# A minibinder against a Steitzviridae coat protein

The target is a coat protein, or one domain of it, from Steitzviridae, a family of RNA bacteriophages.

Target sequence: MLADPITIAANAPTPSLVFKVVKADGYGSERRDAGGIYSLVITHEDGKGKTANRHYVKISETKDAVNPYTGGTSKQTATVSLSVSRPAFGWTTANIVDLIEALMDTLNDAEFTPSNLVQFQS

Starting binder: SVEAFIELAVRALRILVQLEEIMRELVGGSGPFTLDVSLDVSDDDGELSASLDETFTFDADASAEQNRARARRQFRRGIRRYLRQLRRILRRH

Backbone model:
């Protein structure tokens, strides 16, 4: 199914991500990068006897931030996930790829370009 | 610390592009379905946080173009709300 490792191309400012399997079974997997900063969780739920299939993918990034006044650290965590739920049977001709591409097209619109997003950085 | 938080939040928004690559390999099919997009950024003490949560249900009775346009409008509004949260954090310092 999915490779080990999974290598995902860079998308600035996000670097290329290489995820090695640390746990897997018939229902999903957990992967981590070599540095332990990123994790990838993939879960599948088959609709055997149920009305829906579910596919779930999540990437988490945890970053330590140092408090310049105390020298102490705190952790900041970002979690990004996509989930698709659909009937086990009775599929129609809707294209999930088109929907995901609409999200990506939105993120790449001029309003949300890297230059406009950088305006939020200090 | 606010600067690091904002950098993480901007990076998280772009990670959605990388998640798309993976989800495309997982699903491959079509049909009436719900797509959930979730993005959450926070620090340990909860003083800084921002989130984006959008759920879109594909309408099998609408054309592919109509579903795409509706999803795009919804995602644009969600992303704008997320960016407003980041702007408020920057103003507070």
């Amino acid at each position: 199914m999915l490779a080990d490792p999974i290598t995902i191309a860079a998308n600035a400012p996000t670097p290329s991500l290489v995820f090695k399997v640390v746990k897997a079974d018939g229902y999903g997997s957990e992967r981590r990068d070599a540095g332990g900063i990123y994790s990838l969780v993939i879960t599948h739920e088959d609709g055997k006897g149920k009305t829906a299939n579910r596919h779930y993918v999540k990437i988490s990034e945890t970053k330590d931030a140092v408090n310049p006044y105390t020298g102490g650290t705190s952790k900041q965590t970002a979690t990004v996930s996509l989930s698709v739920s659909r009937p086990a049977f009775g599929w129609t001709t809707a294209n999930i790829v088109d929907l995901i591409e609409a999200l990506m097209d939105t993120l790449n619109d001029a309003e949300f370009t890297p230059s406009n997003l950088v305006q939020f950085q200090s | 610390s606010v600067e690091a938080f904002i950098e993480l939040a901007v990076r998280a928004l772009r990670i959605l592009v990388q998640l798309e690559e993976i989800m495309r390999e997982l699903v491959g099919g079509s049909g009436p379905f719900t797509l959930d997009v979730s993005l959450d950024v926070s620090d340990d003490d909860g003083e800084l946080s921002a989130s984006l949560d959008e759920t879109f249900t594909f309408d099998a009775d609408a054309s592919a173009e109509q579903n795409r346009a509706r999803a795009r409008r919804q995602f644009r509004r969600g992303i704008r709300r997320y960016l407003r949260q980041l702007r408020r954090i920057l103003r507070r310092h």

The site spans the target's sheet, including the strand from Ser74 to Arg86, and the helical surface from Ile96 to Gln121. The 93-residue binder lays helix 1 across the sheet, pairs strand 1 with the target's strand, and rests helix 2 against the helical surface.

All structures here, and every gain, loss or tie, come from computation rather than measurement. Each variant is built on the parent sequence, the best design up to that point. Mutations always refer to the binder.

## Helix 1 and its surroundings

In L26K + S38L, binder Leu26 starts against target Leu2, Ile42 and His44, while Ser38 pairs through its backbone with target Ser81. Of the two, parent and variant, the better predicted binder is the parent. The pairing survives, but Lys26 trades target Leu2 and His44 for His55. A charge may suit this largely hydrophobic corner poorly, though Leu38 could also contribute.

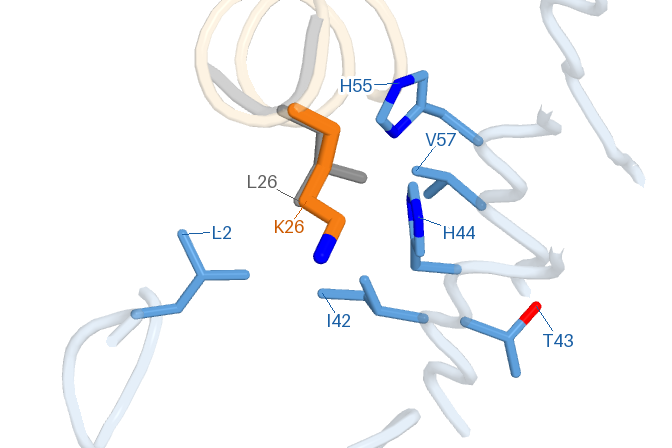
L26K near target Leu2, Ile42, His44 and His55, with the old side chain gray, the new one orange and target residues blue. Throughout, dashed lines are the polar contacts of just the one model drawn; the text follows the consensus of the predictions, so the two can differ.

Consider R14E + V17I + S38T. Binder Arg14 hydrogen-bonds to target Asn11, Asn108 and the Leu107 backbone, Val17 touches target Asn11, Met104 and Leu107, and Ser38 pairs with the target strand. Predicted affinity is lowered. Glu14 bonds to target Thr14 instead, and Thr38 stays paired. Neither Glu14 nor Ile17 engages target Asn11, which may explain the decline.

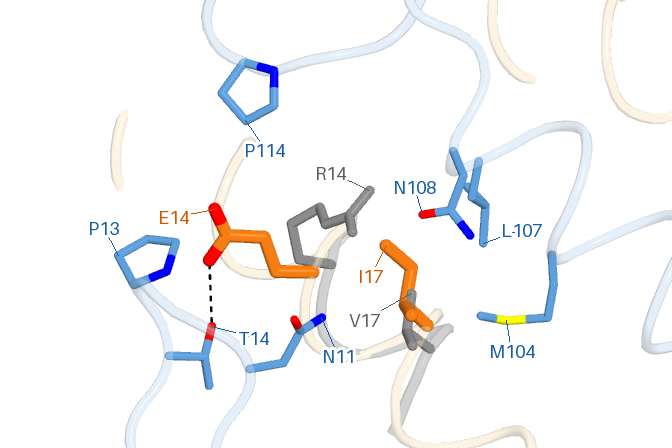
R14E and V17I near target Asn11, Thr14, Met104 and Leu107.

In A4G + E21D + R68K, binder Ala4 and Glu21 only graze the target, whereas Arg68 forms a salt bridge with target Asp105. With these mutations, modelled binding is essentially unchanged, and the parent stays. Gly4 and Asp21 remain peripheral and Lys68 loses the bridge, suggesting that it is dispensable.

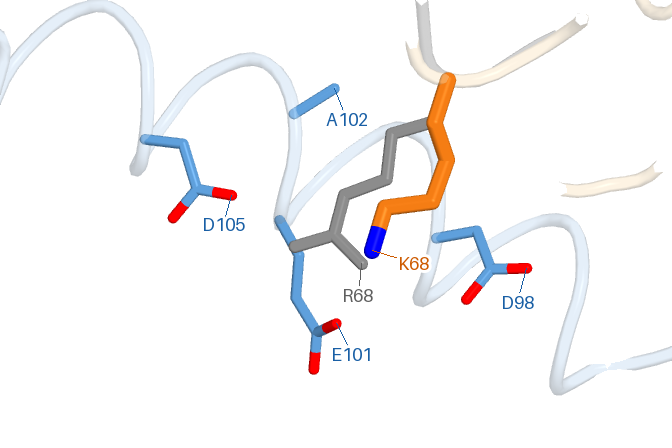
R68K near target Asp98, Ala102 and Asp105.

R14S + G28S replaces the arginine reaching target Asn11 and Asn108, and a loop glycine that brushes target Ile96. The better predicted binder is the variant, which becomes the parent sequence. Ser14 hydrogen-bonds to target Asn11 and Thr14, and Ser28 adds a backbone hydrogen bond to target Arg86. Unlike glutamate, the small serine keeps hold of Asn11, a plausible advantage, although the credit may lie with either mutation.

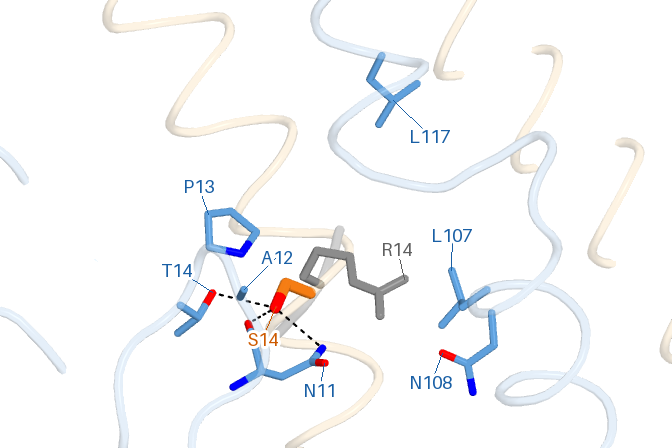
R14S near target Asn11, Ala12, Thr14 and Asn108.

## The target's helices and sheet

Consider F56W + R80E. Binder Phe56 rests on target Leu99, and Arg80 bridges to target Glu111 while touching Phe112. Predicted affinity falls sharply, and no reliable bound structure emerges. Glutamate would face a like charge and tryptophan may crowd the interface, but both explanations are conjecture.

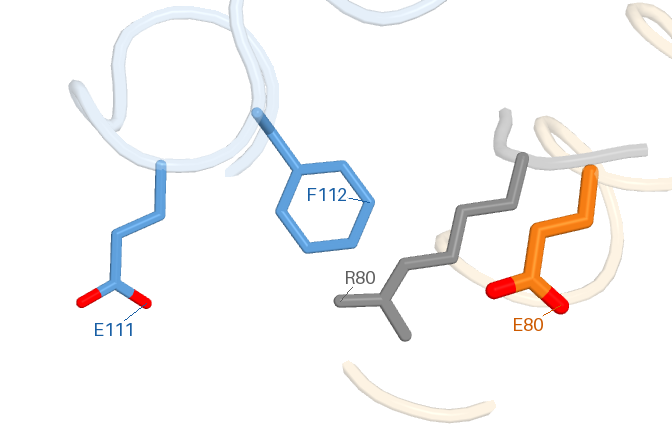
R80E near target Glu111 and Phe112.

L19G + F33Y + S42A alters a leucine lying across target Val57, Ile59, Val80 and Leu82, a phenylalanine against target Arg86, Asn95, Ile96 and Leu99, and a serine paired with target Thr77. Modelled binding stays about level, so the parent is retained. Gly19 makes little contact, Tyr33 keeps Arg86 and Ile96, and Ala42 stays paired. Binder Ile22 and Met23 gain contacts on the sheet, perhaps compensating for the missing leucine.

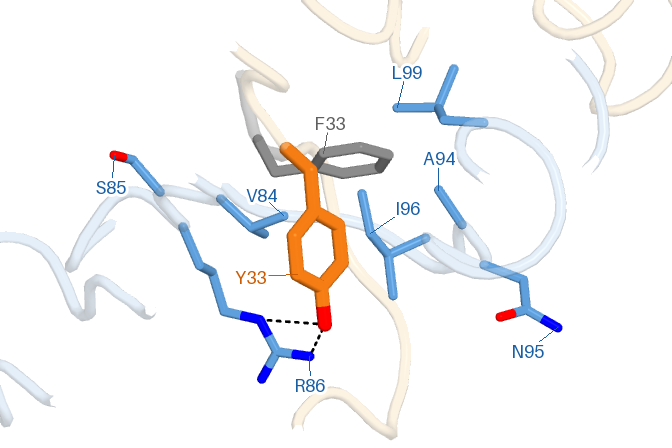
F33Y near target Arg86, Asn95, Ile96 and Leu99.

In L16F + D40A, binder Leu16 sits among target Val80, Leu82, Leu103 and Leu107, and Asp40 pairs with target Thr79. The parent is by far the better predicted binder, and the variant has no dependable placement. Alanine can still make backbone bonds, so a ring too large for the space between sheet and helix is the likelier cause.

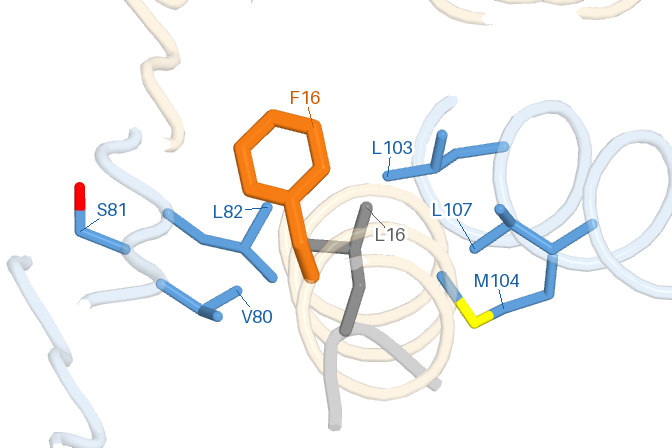
L16F, overlaid on the parent's pose, among target Val80, Leu82, Leu103 and Leu107.

Consider L19A + E25R + F58Y. Binder Leu19 covers the sheet, Glu25 touches target Leu2, and Phe58 touches target Trp91 and Leu99. Predicted affinity is raised, and all three mutations are carried forward. Ala19 keeps target Ile59 and Leu82, Arg25 hydrogen-bonds to the backbone of target Thr7, and Tyr58 meets target Ala94 and Leu99. As with Gly19, binder Ile22 and Met23 gain sheet contacts, so a small residue may let the helix settle closer. No mutation is tested alone.

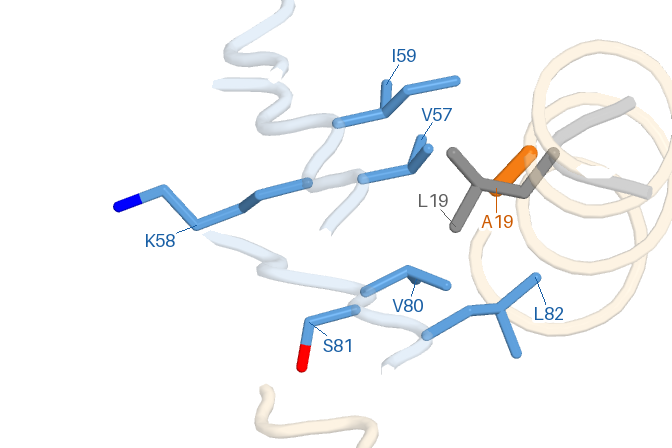
L19A near target Val57, Ile59, Val80 and Leu82.

## Sheet contacts and the rim

M23Y + L35G changes a methionine spanning target His55 to Val57, Leu82 and Val84, and a leucine with only glancing target contact. Modelled binding is greatly weakened, with no credible complex. A rigid ring may not fit where methionine bends, and glycine may destabilize the binder's strand.

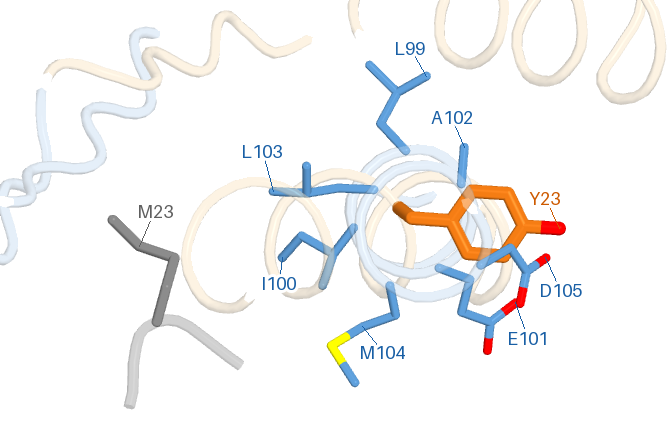
M23Y, overlaid on the parent's pose, near target Leu99, Ile100 and Leu103.

In A4I + A12N, binder Ala4 skims target Gln76, and Ala12 skims target Ala78 and Val80. The predictions strongly prefer the parent and cannot place the variant reliably. Such light contacts do not explain the result. Since Gly4 appears tolerated, added bulk, or a polar group facing the hydrophobic sheet, may be responsible.

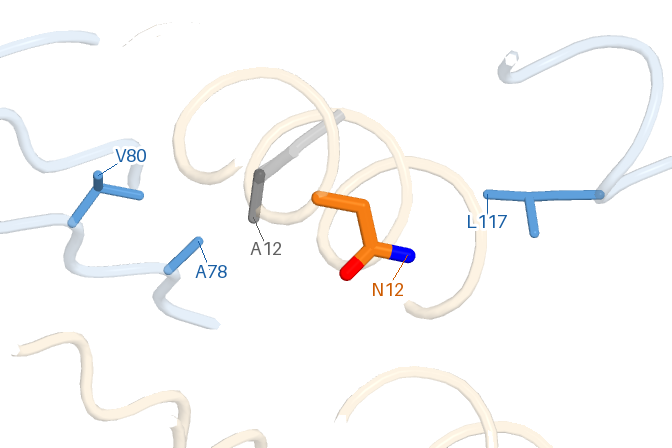
A12N, overlaid on the parent's pose, near target Ala78, Val80 and Leu117.

Consider P32D + N67L + R80Y. Binder Pro32 lies against target Pro87 and Trp91, Asn67 hardly reaches target Leu99, and Arg80 bridges to target Glu111. Predicted affinity is much lower, and the binding mode is uncertain. Aspartate would give up proline's rigidity and nonpolar surface, while tyrosine cannot form the salt bridge. Either could matter.

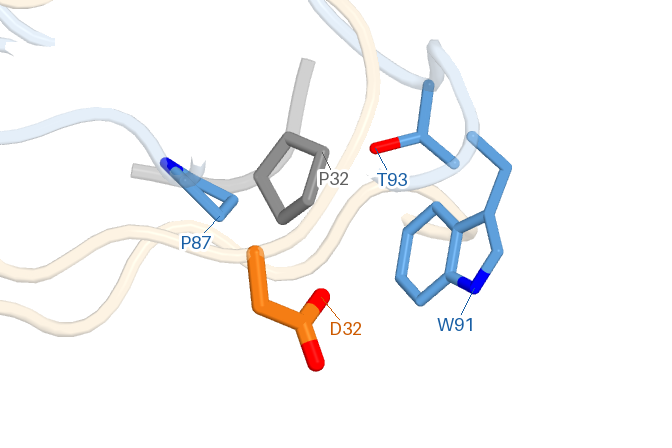
P32D, overlaid on the parent's pose, near target Pro87, Trp91 and Thr93.

V41K + R80Y replaces that same bridging arginine and a valine that contacts target Ala78. Modelled binding is severely weakened, again without a trustworthy structure. Lysine would bring charge to a nonpolar contact. Every replacement of binder Arg80 accompanies a large loss, which implicates it, though other mutations are always present.

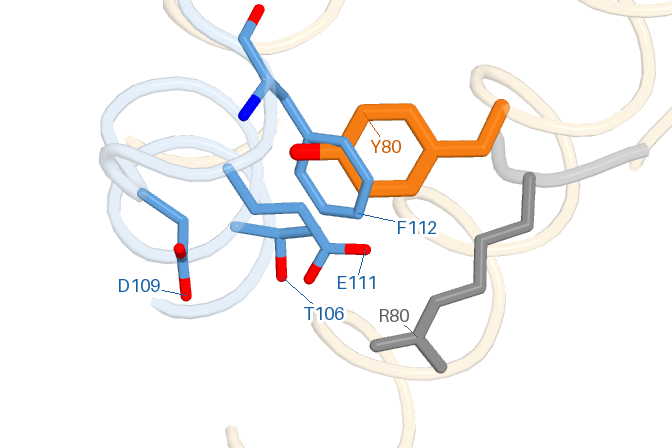
R80Y, overlaid on the parent's pose, near target Asp109, Glu111 and Phe112.

## The paired strand and the central groove

In E20L + R24K + S42P, binder Glu20 touches target Leu82, Ile100 and Leu103, Arg24 touches target Ile100, and Ser42 pairs with target Thr77. The better predicted binder, by a wide margin, is the parent, and the variant finds no convincing position. Proline is the main suspect: unlike the tolerated alanine, it lacks the backbone NH used in strand pairing.

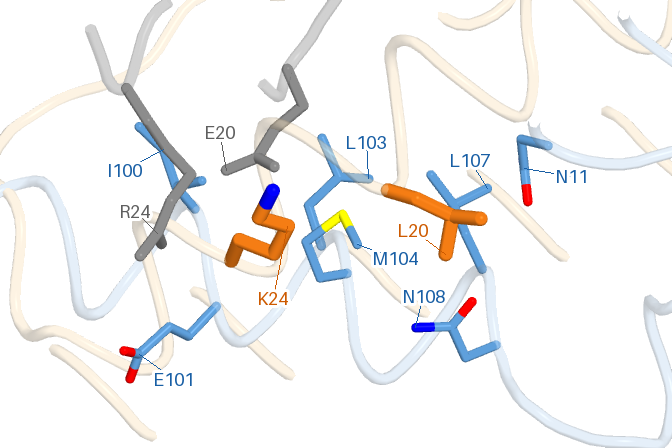
E20L and R24K, overlaid on the parent's pose, near target Ile100, Glu101, Leu103 and Met104.

Consider L8W + V41I. Binder Leu8 contacts target Glu61 and Gln76 to Ala78, and Val41 also touches Ala78. Predicted affinity drops steeply. Trp8 adds a hydrogen bond to target Glu61 and reaches Lys63, and Ile41 keeps its contact, but binder Ser1 and Phe5 let go of target Gln76. The combined bulk may pry up the start of helix 1.

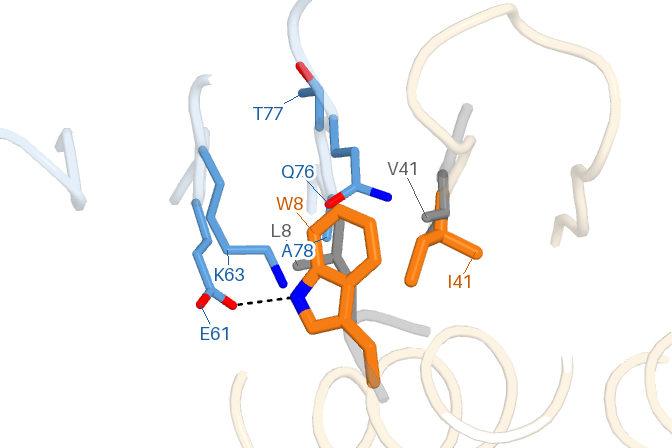
L8W and V41I near target Glu61, Lys63, Gln76 and Ala78.

L35Y + D44Q changes a leucine that grazes target Ser83, Val84 and Leu99, and an aspartate that touches target Ser74 and hydrogen-bonds to the Lys75 backbone. Modelled binding is much weaker, with no well-defined complex. Glutamine may disturb the end of the paired strand. Since Gly35 also accompanies a large loss, Leu35 may instead matter for the binder's own fold.

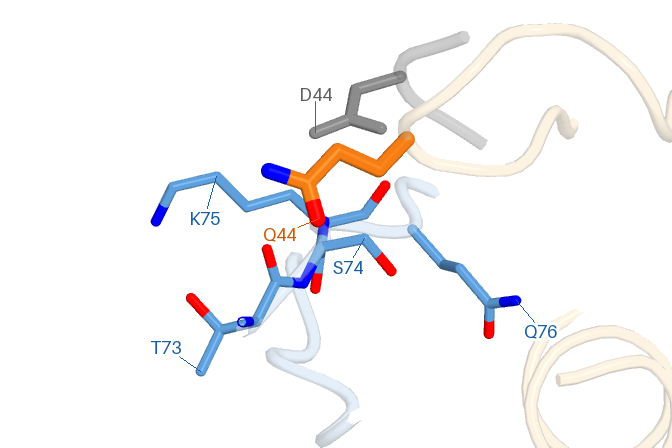
D44Q, overlaid on the parent's pose, near target Ser74, Lys75 and Gln76.

In I22L + A60Q, binder Ile22 rests on target Ile8, Leu40 and Val57, while Ala60 has no consistent partner. Neither design is the better predicted binder, so the parent stays. Leu22 keeps those contacts and adds target Ile42, and Gln60 reaches target Trp91. The patch around position 22 seems to accept either aliphatic shape.

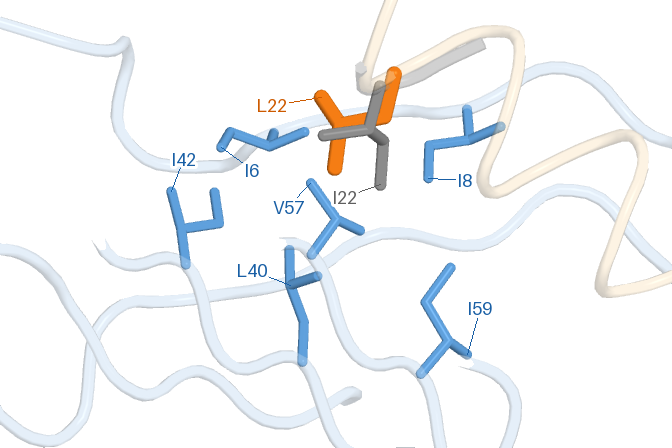
I22L near target Ile8, Leu40, Ile42 and Val57.

Consider E20L + F75L. Binder Glu20 lies among target Leu82, Ile100 and Leu103, and Phe75 touches target Leu103 and Thr106. Predicted affinity is raised, and both mutations are kept. Leu20 adds target Met104, and Leu75 adds target Leu107. Removing a charge from this hydrophobic groove probably helps, though Leu75 may share the credit. The earlier loss with E20L therefore more likely reflects its companion mutations.

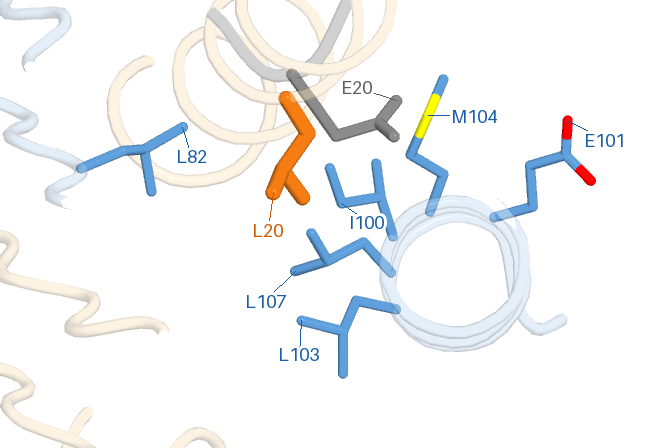
E20L among target Leu82, Ile100, Leu103 and Met104.

## The complete interface

The best design carries R14S + L19A + E20L + E25R + G28S + F58Y + F75L. It is predicted to bind far better than the starting design, with a confidently modelled interface.

Final binder: SVEAFIELAVRALSILVQALEIMRRLVSGSGPFTLDVSLDVSDDDGELSASLDETFTYDADASAEQNRARARRQLRRGIRRYLRQLRRILRRH

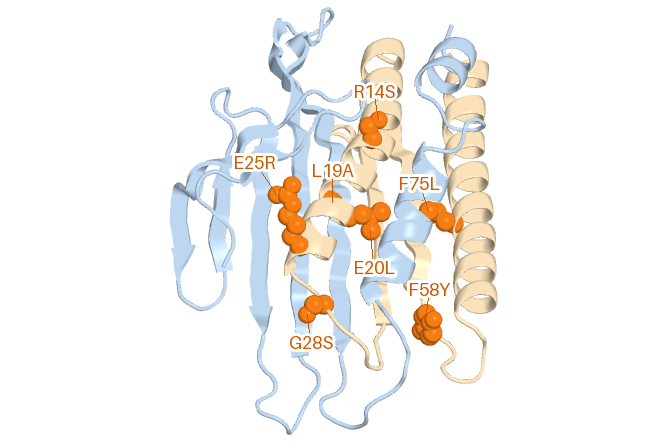
The final complex, with the target pale blue, the binder pale orange and side chains that differ from the start as orange spheres.

The predictions favor a binder that pairs its backbone, from Thr34 to Asp44, with target Lys75 to Ser85, and fills the groove lined by target Val80, Leu82, Ile100, Leu103 and Leu107 with nonpolar side chains. On the binder, that means leucine at 16, 20 and 75, methionine at 23, a small residue at 19, and aliphatic residues at 22 and 26 against the sheet.

Around the rim, they favor a small hydrogen-bonding residue at binder position 14 facing target Asn11, backbone bonds from the loop around Ser28 to target Arg86, Arg25 reaching the backbone of target Thr7, and Arg80 opposite target Glu111.

They disfavor proline in the paired strand, larger rings at binder positions 8, 16, 23 and 56, bulk at 4 and 12, lysine at 26 or 41, and replacing Pro32, Leu35 or Asp44. These preferences all come from combined mutations, so each individual assignment remains an inference.